The target is a bacterial acyl carrier protein.

Target sequence: MTVTANETFAADAVAAHLKQFIVDALFIDMEPAEITDDMLLGTDVGVDSLGFAELLAHLEDEYGISVTDGEFVPDNFATVGRIVALVGRKLAG

Starting minibinder sequence: PPYFFDNLFETAPPEELAVFLRVFRRARAAGRYRRSRRGGPPTAEQLELERLVEEALAEGRREAAA

Structure prediction before any mutation:
């Protein structure tokens, strides 16, 4: 890992953290490593709608970002990869 | 049978997701949301949240149709 906190976004660290949160906090019966960045969190992993809202709240708390109502949509939350991209955009802005 | 929150996120239009999030945020901020433990039944707070969301969505649908 070559990325630092100095305005540099550590995407792979965020992805790993999200996979751990999903397993531990949302009670998903998988190992974190089994969740790939491209898996559909709803259909492939089993995150329900409350789980997506909990993910949003966790991201706001963990990274100090504010996710808007317009950003709480499947295009942004469908996969770990999309969520990581959203976090990166919010931190940059 | 499907649990109300199983597929709301993937089936509802963006304006309904915004309503869901607003109700969820209000409940969480008031300390009225608590996640059930793995394998446990939904908490009373989860069931109340479901009712609040259902009613808010139904009201919004009636207003949009009017």
């Amino acid at each position: 890992m070559t990325v630092t906190a100095n305005e540099t976004f550590a995407a792979d660290a965020v992805a790993a953290h999200l996979k751990q949160f999903i397993v531990d906090a949302l009670f998903i019966d998988m190992e974190p490593a089994e969740i790939t960045d491209d898996m559909l969190l709803g259909t492939d992993v089993g995150v329900d709608s409350l789980g997506f809202a909990e993910l949003l709240a966790h991201l706001e708390d963990e990274y100090g970002i504010s996710v808007t109502d317009g950003e709480f949509v499947p295009d942004n939350f469908a996969t770990v990869g999309r969520i990581v991209a959203l976090v990166g955009r919010k931190l940059a802005g | 049978p499907p649990y109300f929150f199983d597929n709301l996120f993937e089936t509802a239009p963006p304006e309904e997701l915004a309503v869901f999030l607003r109700v969820f945020r209000r409940a969480r901020a008031a300390g009225r949301y608590r996640r059930s433990r793995r394998g446990g039944p939904p908490t009373a707070e989860q069931l109340e949240l479901e009712r609040l969301v259902e009613e808010a969505l139904a009201e919004g649908r009636r207003e949009a149709a009017a």

Nothing here was tested at the bench: all structures and effects on binding are a model's predictions.

## Mutant 1

The first mutant is p.Asn7Thr + p.Arg37Pro. Binder Asn7, in helix 1, grazes target Ser49, while loop residue Arg37 grazes target Phe27.

The pair is computed to be favorable, making this the working design. Thr7 and Pro37 keep the same faint contacts. Proline may help by stiffening the loop, but the contacts do not explain the gain.

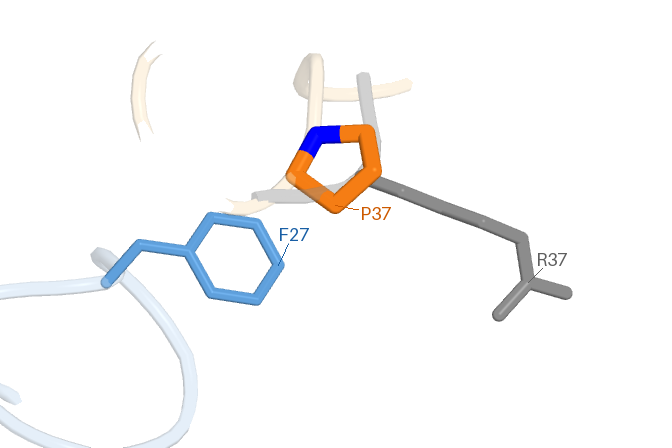
Binder p.Arg37Pro beside target Phe27, with the old side chain gray, the new one orange and target residues blue. These views use one predicted model apiece and draw its polar contacts as dashes; the text counts only contacts that most of the models share.

## Mutant 2

Next comes p.Phe9Gln + p.Ala18Ser + p.Arg25Lys + p.Arg35Gln. Binder Phe9 nestles among target Ser49, Phe52, Phe72, Val73, Pro74 and Phe77. In helix 2, Ala18 touches target Asp69, and Arg25 forms salt bridges with target Glu60 and Asp69. Loop residue Arg35 pairs with target Asp48 and Glu54.

This mutant is computed to be strongly unfavorable and is dropped. It cannot be placed reliably on the target, so its contacts are unknown. Putting polar glutamine into a hydrophobic pocket and removing the charge at position 35 are both plausible causes.

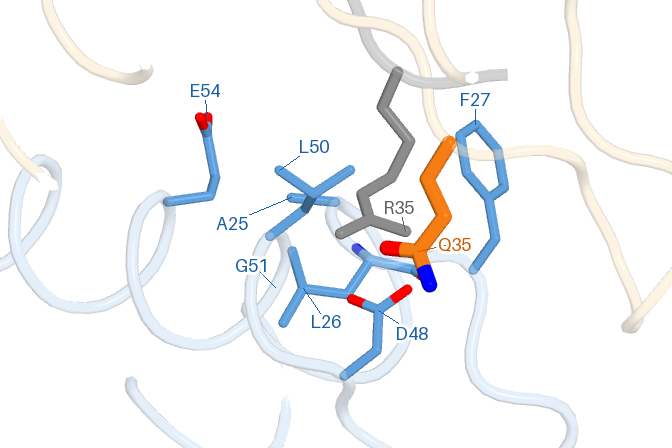
Binder p.Arg35Gln with nearby target residues, including Phe27, Asp48 and Glu54.

## Mutant 3

In p.Tyr3Phe + p.Arg35Lys, both replacements are conservative. Binder Tyr3 rests on target Leu50, and Arg35 lies against target Leu26 and Phe27 while bridging Asp48 and Glu54.

The result is computed to be unfavorable, so the working design stands. Phe3 has no lasting contact, and binder Leu49 loses target Leu50. Lys35 keeps only the Asp48 salt bridge and some contact with Glu54. Arginine's broad guanidinium group probably spans neighboring acids better than lysine's single amine.

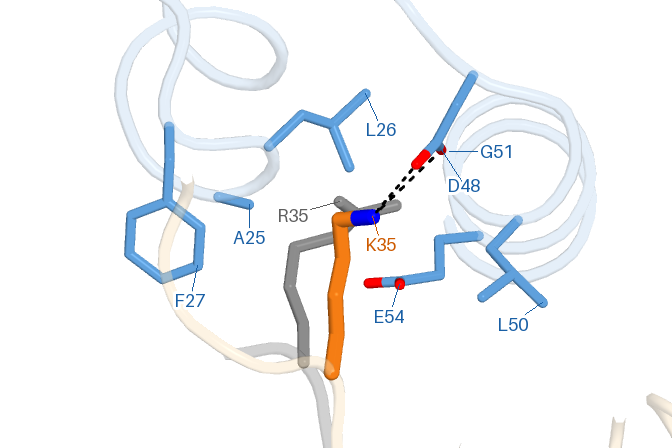
Binder p.Arg35Lys amid target Leu26, Phe27, Asp48 and Glu54.

## Mutant 4

This mutant carries p.Pro1Ser + p.Glu10Leu. Binder Pro1 makes no lasting contact, and Glu10 in helix 1 skims target Gly42, Thr43, Phe52 and Pro74.

Computed to be favorable, it becomes the working design. Ser1 remains free, and Leu10 skims the same patch except for Phe52. Removing a negative charge near an acidic target may help, though neither replacement is tested alone.

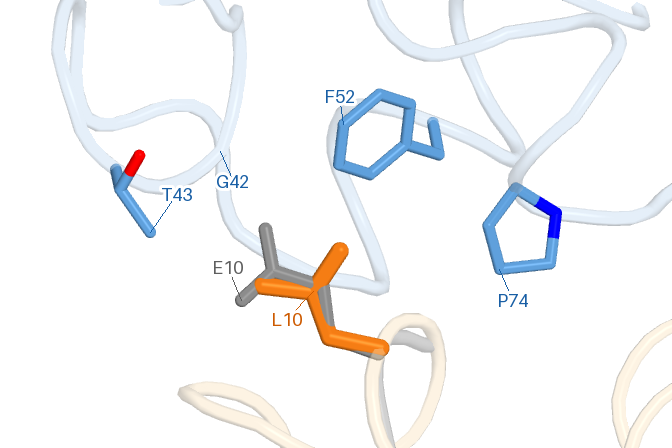
Binder p.Glu10Leu near target Gly42, Thr43, Phe52 and Pro74.

## Mutant 5

With p.Phe9Ile + p.Phe20Leu, two aromatic side chains become aliphatic. Binder Phe9 occupies the pocket around target Phe52 and Phe77, and Phe20 in helix 2 covers target Ser49, Leu50, Ala53 and Phe72.

The change is computed to be highly unfavorable and is discarded. Ile9 reaches only target Ser49 and Phe52, and Leu20 only Ser49. Hydrophobic character alone seems insufficient, since the smaller side chains leave much of this surface uncovered.

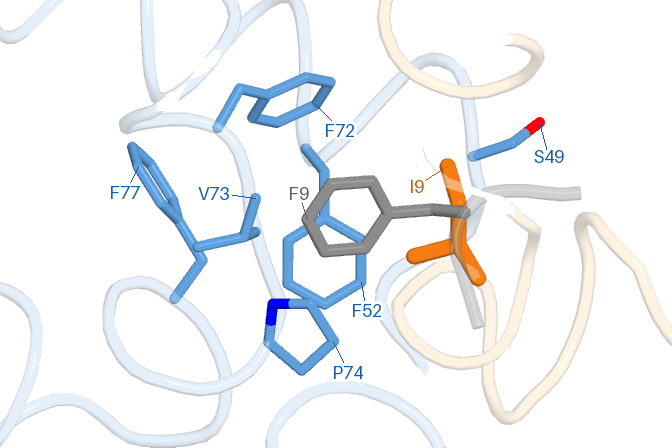
Binder p.Phe9Ile at the target pocket containing Phe52, Phe72 and Phe77.

## Mutant 6

Here the replacements are p.Ala27Val + p.Ser36Ala + p.Gly60His. Binder Ala27 in helix 2 and Gly60 in helix 3 have no persistent target partner, and loop residue Ser36 brushes target Phe27.

Together they are computed to be favorable and join the working design. Their contacts are unchanged, but binder Asp6 no longer sits close to the like charge of target Asp48. That relief could contribute, as could a steadier helix 3 without its flexible glycine.

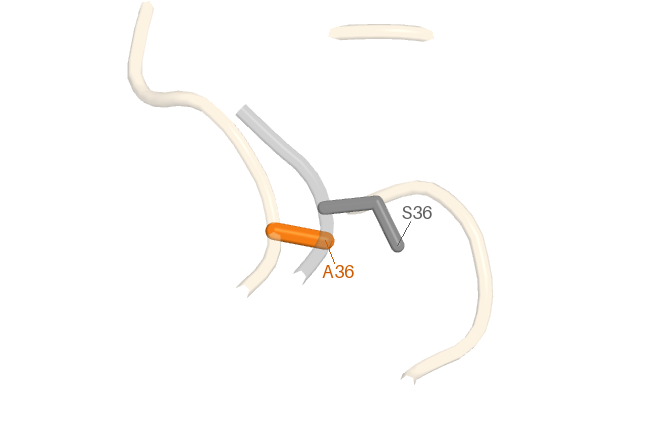
Binder p.Ser36Ala, with no target residue near enough to be drawn.

## Mutant 7

The next combination is p.Phe9Met + p.Ala36Phe + p.Leu49His. Binder Phe9 fills its pocket, Ala36 brushes target Phe27, and Leu49 in helix 3 leans on target Leu50.

It is computed to be strongly unfavorable and is not kept. Met9 retains the pocket contacts except target Pro74, Phe36 still only brushes Phe27, and His49 loses Leu50. Binder Arg38 also loses its salt bridge to target Asp29, and binder Asp6 again approaches target Asp48. Flexible methionine may fill the pocket less well than a ring, but the cost could be shared.

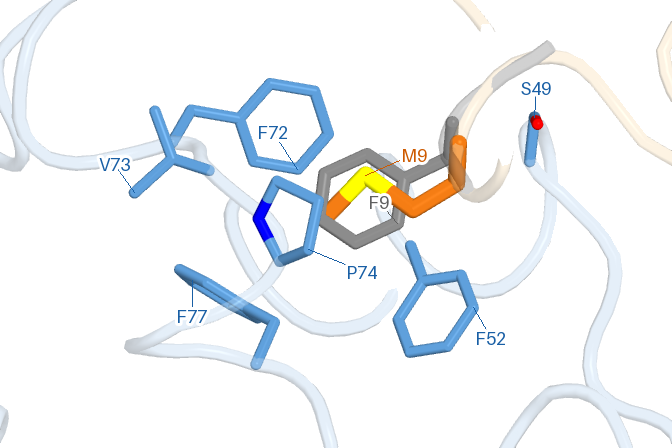
Binder p.Phe9Met among target Phe52, Phe72, Val73, Pro74 and Phe77.

## Mutant 8

In p.Phe9Ile + p.Arg22Tyr, the binder's pocket residue changes along with Arg22, which forms a salt bridge from helix 2 to target Asp69.

The effect is computed to be very unfavorable, leaving the working design as it is. Ile9 touches only target Ser49 and Phe72, and Tyr22 finds no stable partner. Binder residues 5, 8 and 9 lose backbone hydrogen bonds to target Ser49, although binder Asp6 gains bonds there. An underfilled pocket may let helix 1 shift, compounding the lost salt bridge.

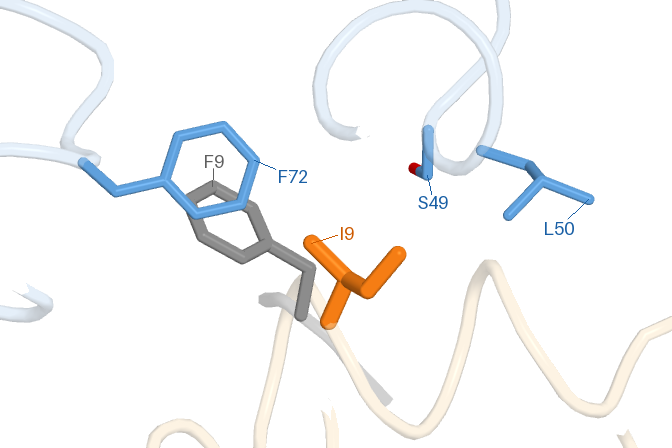
Binder p.Phe9Ile near target Ser49, Leu50 and Phe72, with the old binder overlaid on the new pose.

## Mutant 9

This mutant combines p.Leu8Phe + p.Tyr33Phe. Binder Leu8 hydrogen-bonds to target Ser49 through its backbone, while loop residue Tyr33 both touches and hydrogen-bonds to target Glu54.

The pair is computed to be roughly neutral and is not adopted. Phe8 keeps the backbone bond, which needs no particular side chain. Phe33 trades Glu54 for target Leu50, which gains binder Phe24 but loses binder Phe20 and Leu49. The tyrosine hydroxyl appears dispensable here, perhaps because the ring finds other contact.

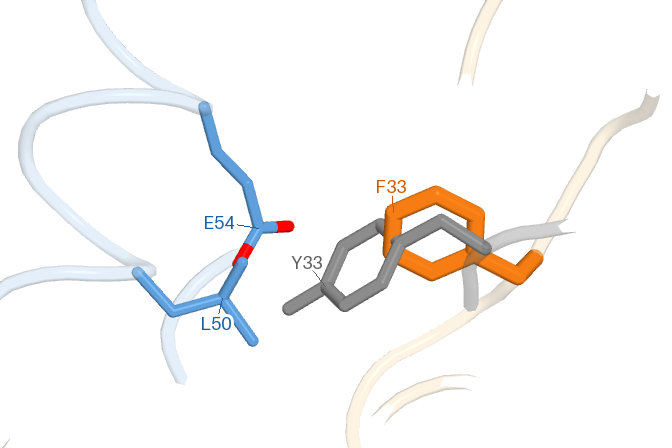
Binder p.Tyr33Phe beside target Leu50 and Glu54.

## Mutant 10

Now consider p.Phe20Val + p.Arg38Lys. Binder Phe20 covers the patch around target Leu50 and Phe72. Loop residue Arg38 hydrogen-bonds to the backbone of target Phe27 and Ile28 and forms a salt bridge with Asp29.

This is computed to be strongly unfavorable and is set aside. Val20 only grazes target Leu50, and Lys38 retains just its contact with target Phe27. Valine is probably too short, while lysine keeps the charge without reproducing arginine's hydrogen bonds.

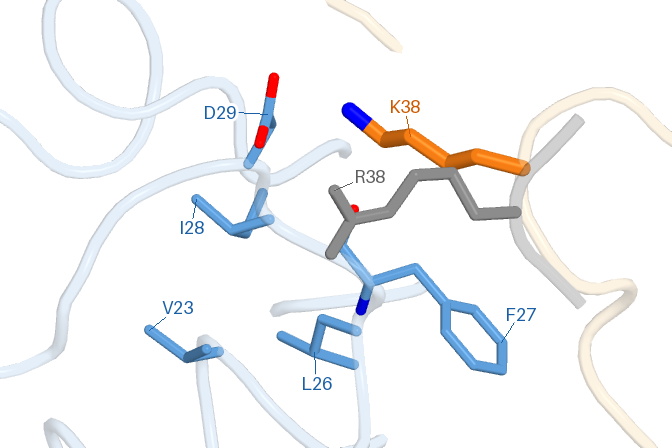
Binder p.Arg38Lys next to target Phe27, Ile28 and Asp29.

## Mutant 11

The same binder positions change in p.Phe20His + p.Arg38Glu: the ring lying on target Ser49, Leu50, Ala53 and Phe72, and the arginine holding target residues 27 to 29.

Computed to be markedly unfavorable, this mutant is also dropped. His20 loses only target Ala53 and adds a hydrogen bond to the Ser49 backbone, whereas Glu38 merely skims target Phe27. A polar ring may suit the hydrophobic patch poorly, and glutamate would be expected to repel target Asp29.

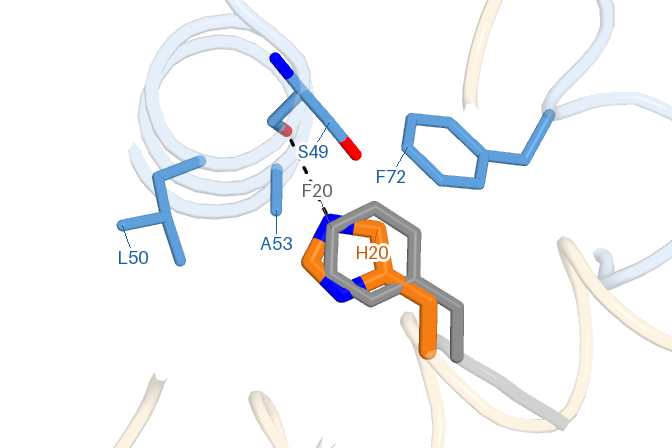
Binder p.Phe20His against target Ser49, Leu50, Ala53 and Phe72.

## Mutant 12

This mutant is p.Asp6Asn + p.Arg28Phe + p.Arg35Lys + p.Arg38Ile. Binder Asp6 grazes target Ser49, and Arg28 in helix 2 touches target Ala57 and pairs with Asp61. Binder Arg35 pairs with target Asp48 and Glu54, and Arg38 with target Asp29.

The set is computed to be unfavorable and goes no further. Asn6 stays peripheral, Phe28 keeps target Ala57, and Lys35 and Ile38 remain near target Phe27. The salt bridges of all the replaced arginines vanish, as does that between binder Arg25 and target Asp69. Poorer charge pairing is the likely cost.

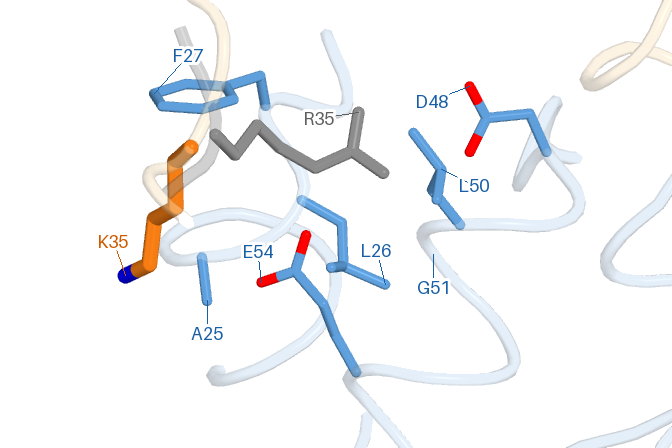
Binder p.Arg35Lys near target Phe27, Asp48 and Glu54.

## Mutant 13

Next is p.Leu8Ile + p.Phe9Tyr + p.Arg28Lys + p.Glu50Arg. Binder Leu8 and Phe9 bond to target Ser49 through their backbones, with the Phe9 ring in its pocket. Binder Arg28 pairs with target Asp61, and Glu50 in helix 3 touches target Leu50.

The combination is computed to be strongly unfavorable and is rejected. Yet Ile8, Tyr9 and Lys28 keep the old contacts, and Tyr9 adds a hydrogen bond to the backbone of target Val73. Arg50 loses its contact, and binder Arg35 loses target Phe27 and Asp48. Burying a hydroxyl may be costly, but the contacts do not readily explain so large a drop.

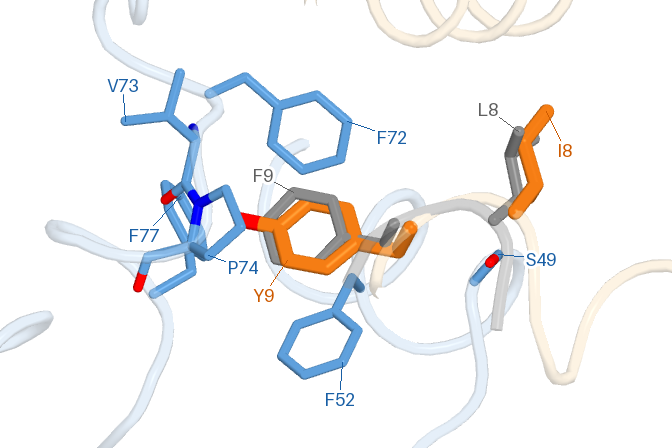
Binder p.Phe9Tyr and p.Leu8Ile near target Ser49, Phe52, Val73 and Phe77.

## Mutant 14

In p.Asp6Tyr + p.Tyr33Arg + p.Pro37Arg + p.Arg38Ile, most replacements fall in the binder's loop. Tyr33 bonds to target Glu54, Pro37 brushes target Phe27, and Arg38 grips target residues 27 to 29. In helix 1, binder Asp6 grazes target Ser49.

The outcome is computed to be very unfavorable, and the working design stays. No trustworthy binding arrangement emerges, so any explanation is tentative. New arginines at positions 33 and 37 do not rescue the mutant, suggesting that where a charge sits matters.

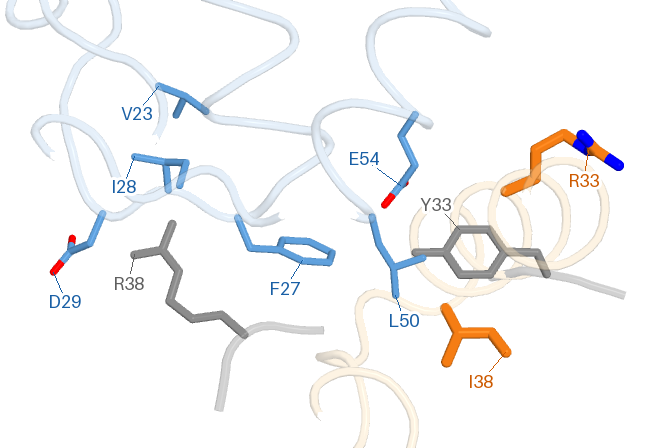
Binder p.Arg38Ile and p.Tyr33Arg near target Phe27, Asp29, Leu50 and Glu54, with the mutant overlaid on the earlier design's pose.

## Mutant 15

This mutant carries p.Pro2Leu + p.Tyr3Pro + p.Leu10Gln + p.Arg25Lys. Binder Pro2 and Tyr3 have no lasting contact in the working design, and Leu10 now rests on target Gly42. Binder Arg25 pairs with target Glu60 and Asp69 and bonds to the Val67 backbone.

The set is computed to be favorable and becomes the working design. Leu2 grazes target Leu50, Pro3 stays free, and Gln10 skims target Gly42, Phe52 and Pro74. Lys25 keeps only the Glu60 salt bridge, while binder Tyr33 gains target Leu50. That added packing, or a proline suited to the start of helix 1, may outweigh the lost bonds.

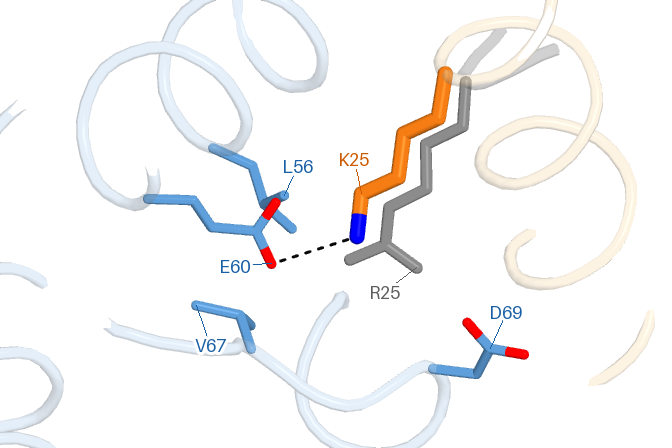
Binder p.Arg25Lys near target Leu56, Glu60, Val67 and Asp69.

## Mutant 16

Both replacements in p.Tyr33Ile + p.Pro37Leu lie in the binder's loop. Tyr33 spans target Leu50 and Glu54, hydrogen-bonding to the latter, and Pro37 brushes target Phe27.

The pair is computed to be unfavorable and is not retained. Leu37 meets target Phe27 more fully, but Ile33 only skims target Glu54. Binder Arg35 loses its salt bridge to Glu54, and binder Arg38 loses target Asp29. The ring and the proline may both help position these arginines.

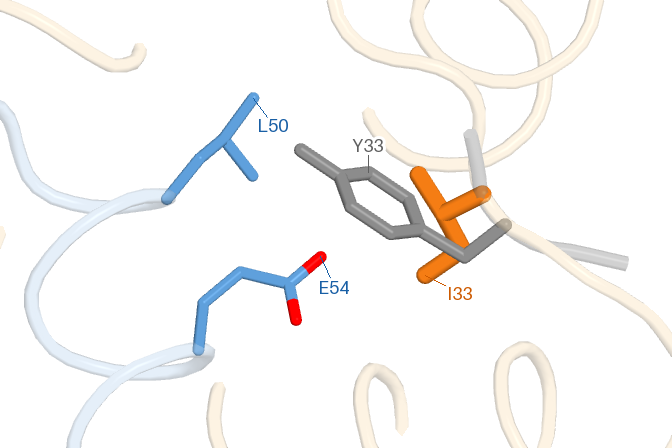
Binder p.Tyr33Ile beside target Leu50 and Glu54.

## The resulting design

The best design overall is mutant 15, which accumulates the replacements of mutants 1, 4 and 6. It is computed to be far more favorable than the start, with a confidently predicted interface.

Final sequence: SLPFFDTLFQTAPPEELAVFLRVFKRVRAAGRYRRAPRGGPPTAEQLELERLVEEALAEHRREAAA

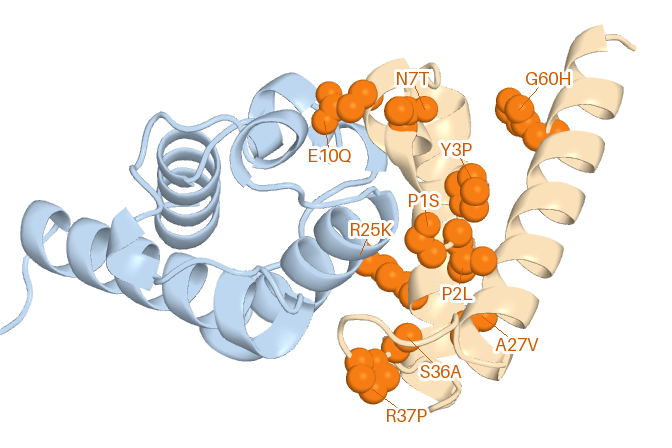
The final complex, with the target pale blue, the binder pale orange and side chains that differ from the start as orange spheres.

The predictions favor a hydrophobic center built on binder Phe9, in the pocket lined by target Phe52, Phe72, Val73, Pro74 and Phe77, and binder Phe20, over target Leu50, Ala53 and Phe72. Every mutant altering either ring is computed to be strongly unfavorable, though each carries other replacements too. Binder Phe5, Leu21, Phe24 and Leu49 extend this surface, and the backbone of helix 1 hydrogen-bonds to target Ser49.

Around that center, the predictions favor positive side chains facing the target's acids: binder Arg22 at Asp69, lysine or arginine 25 at Glu60, Arg28 at Asp61, Arg35 at Asp48 and Glu54, and Arg38 beside Phe27 and Asp29. Binder position 33 appears to suit an aromatic ring, with or without a hydroxyl.

The computed gains come mostly with changes at the edge of the interface or away from it. The predictions argue against smaller or more polar side chains at binder positions 9 and 20, and against replacing Arg35 or Arg38, even with lysine.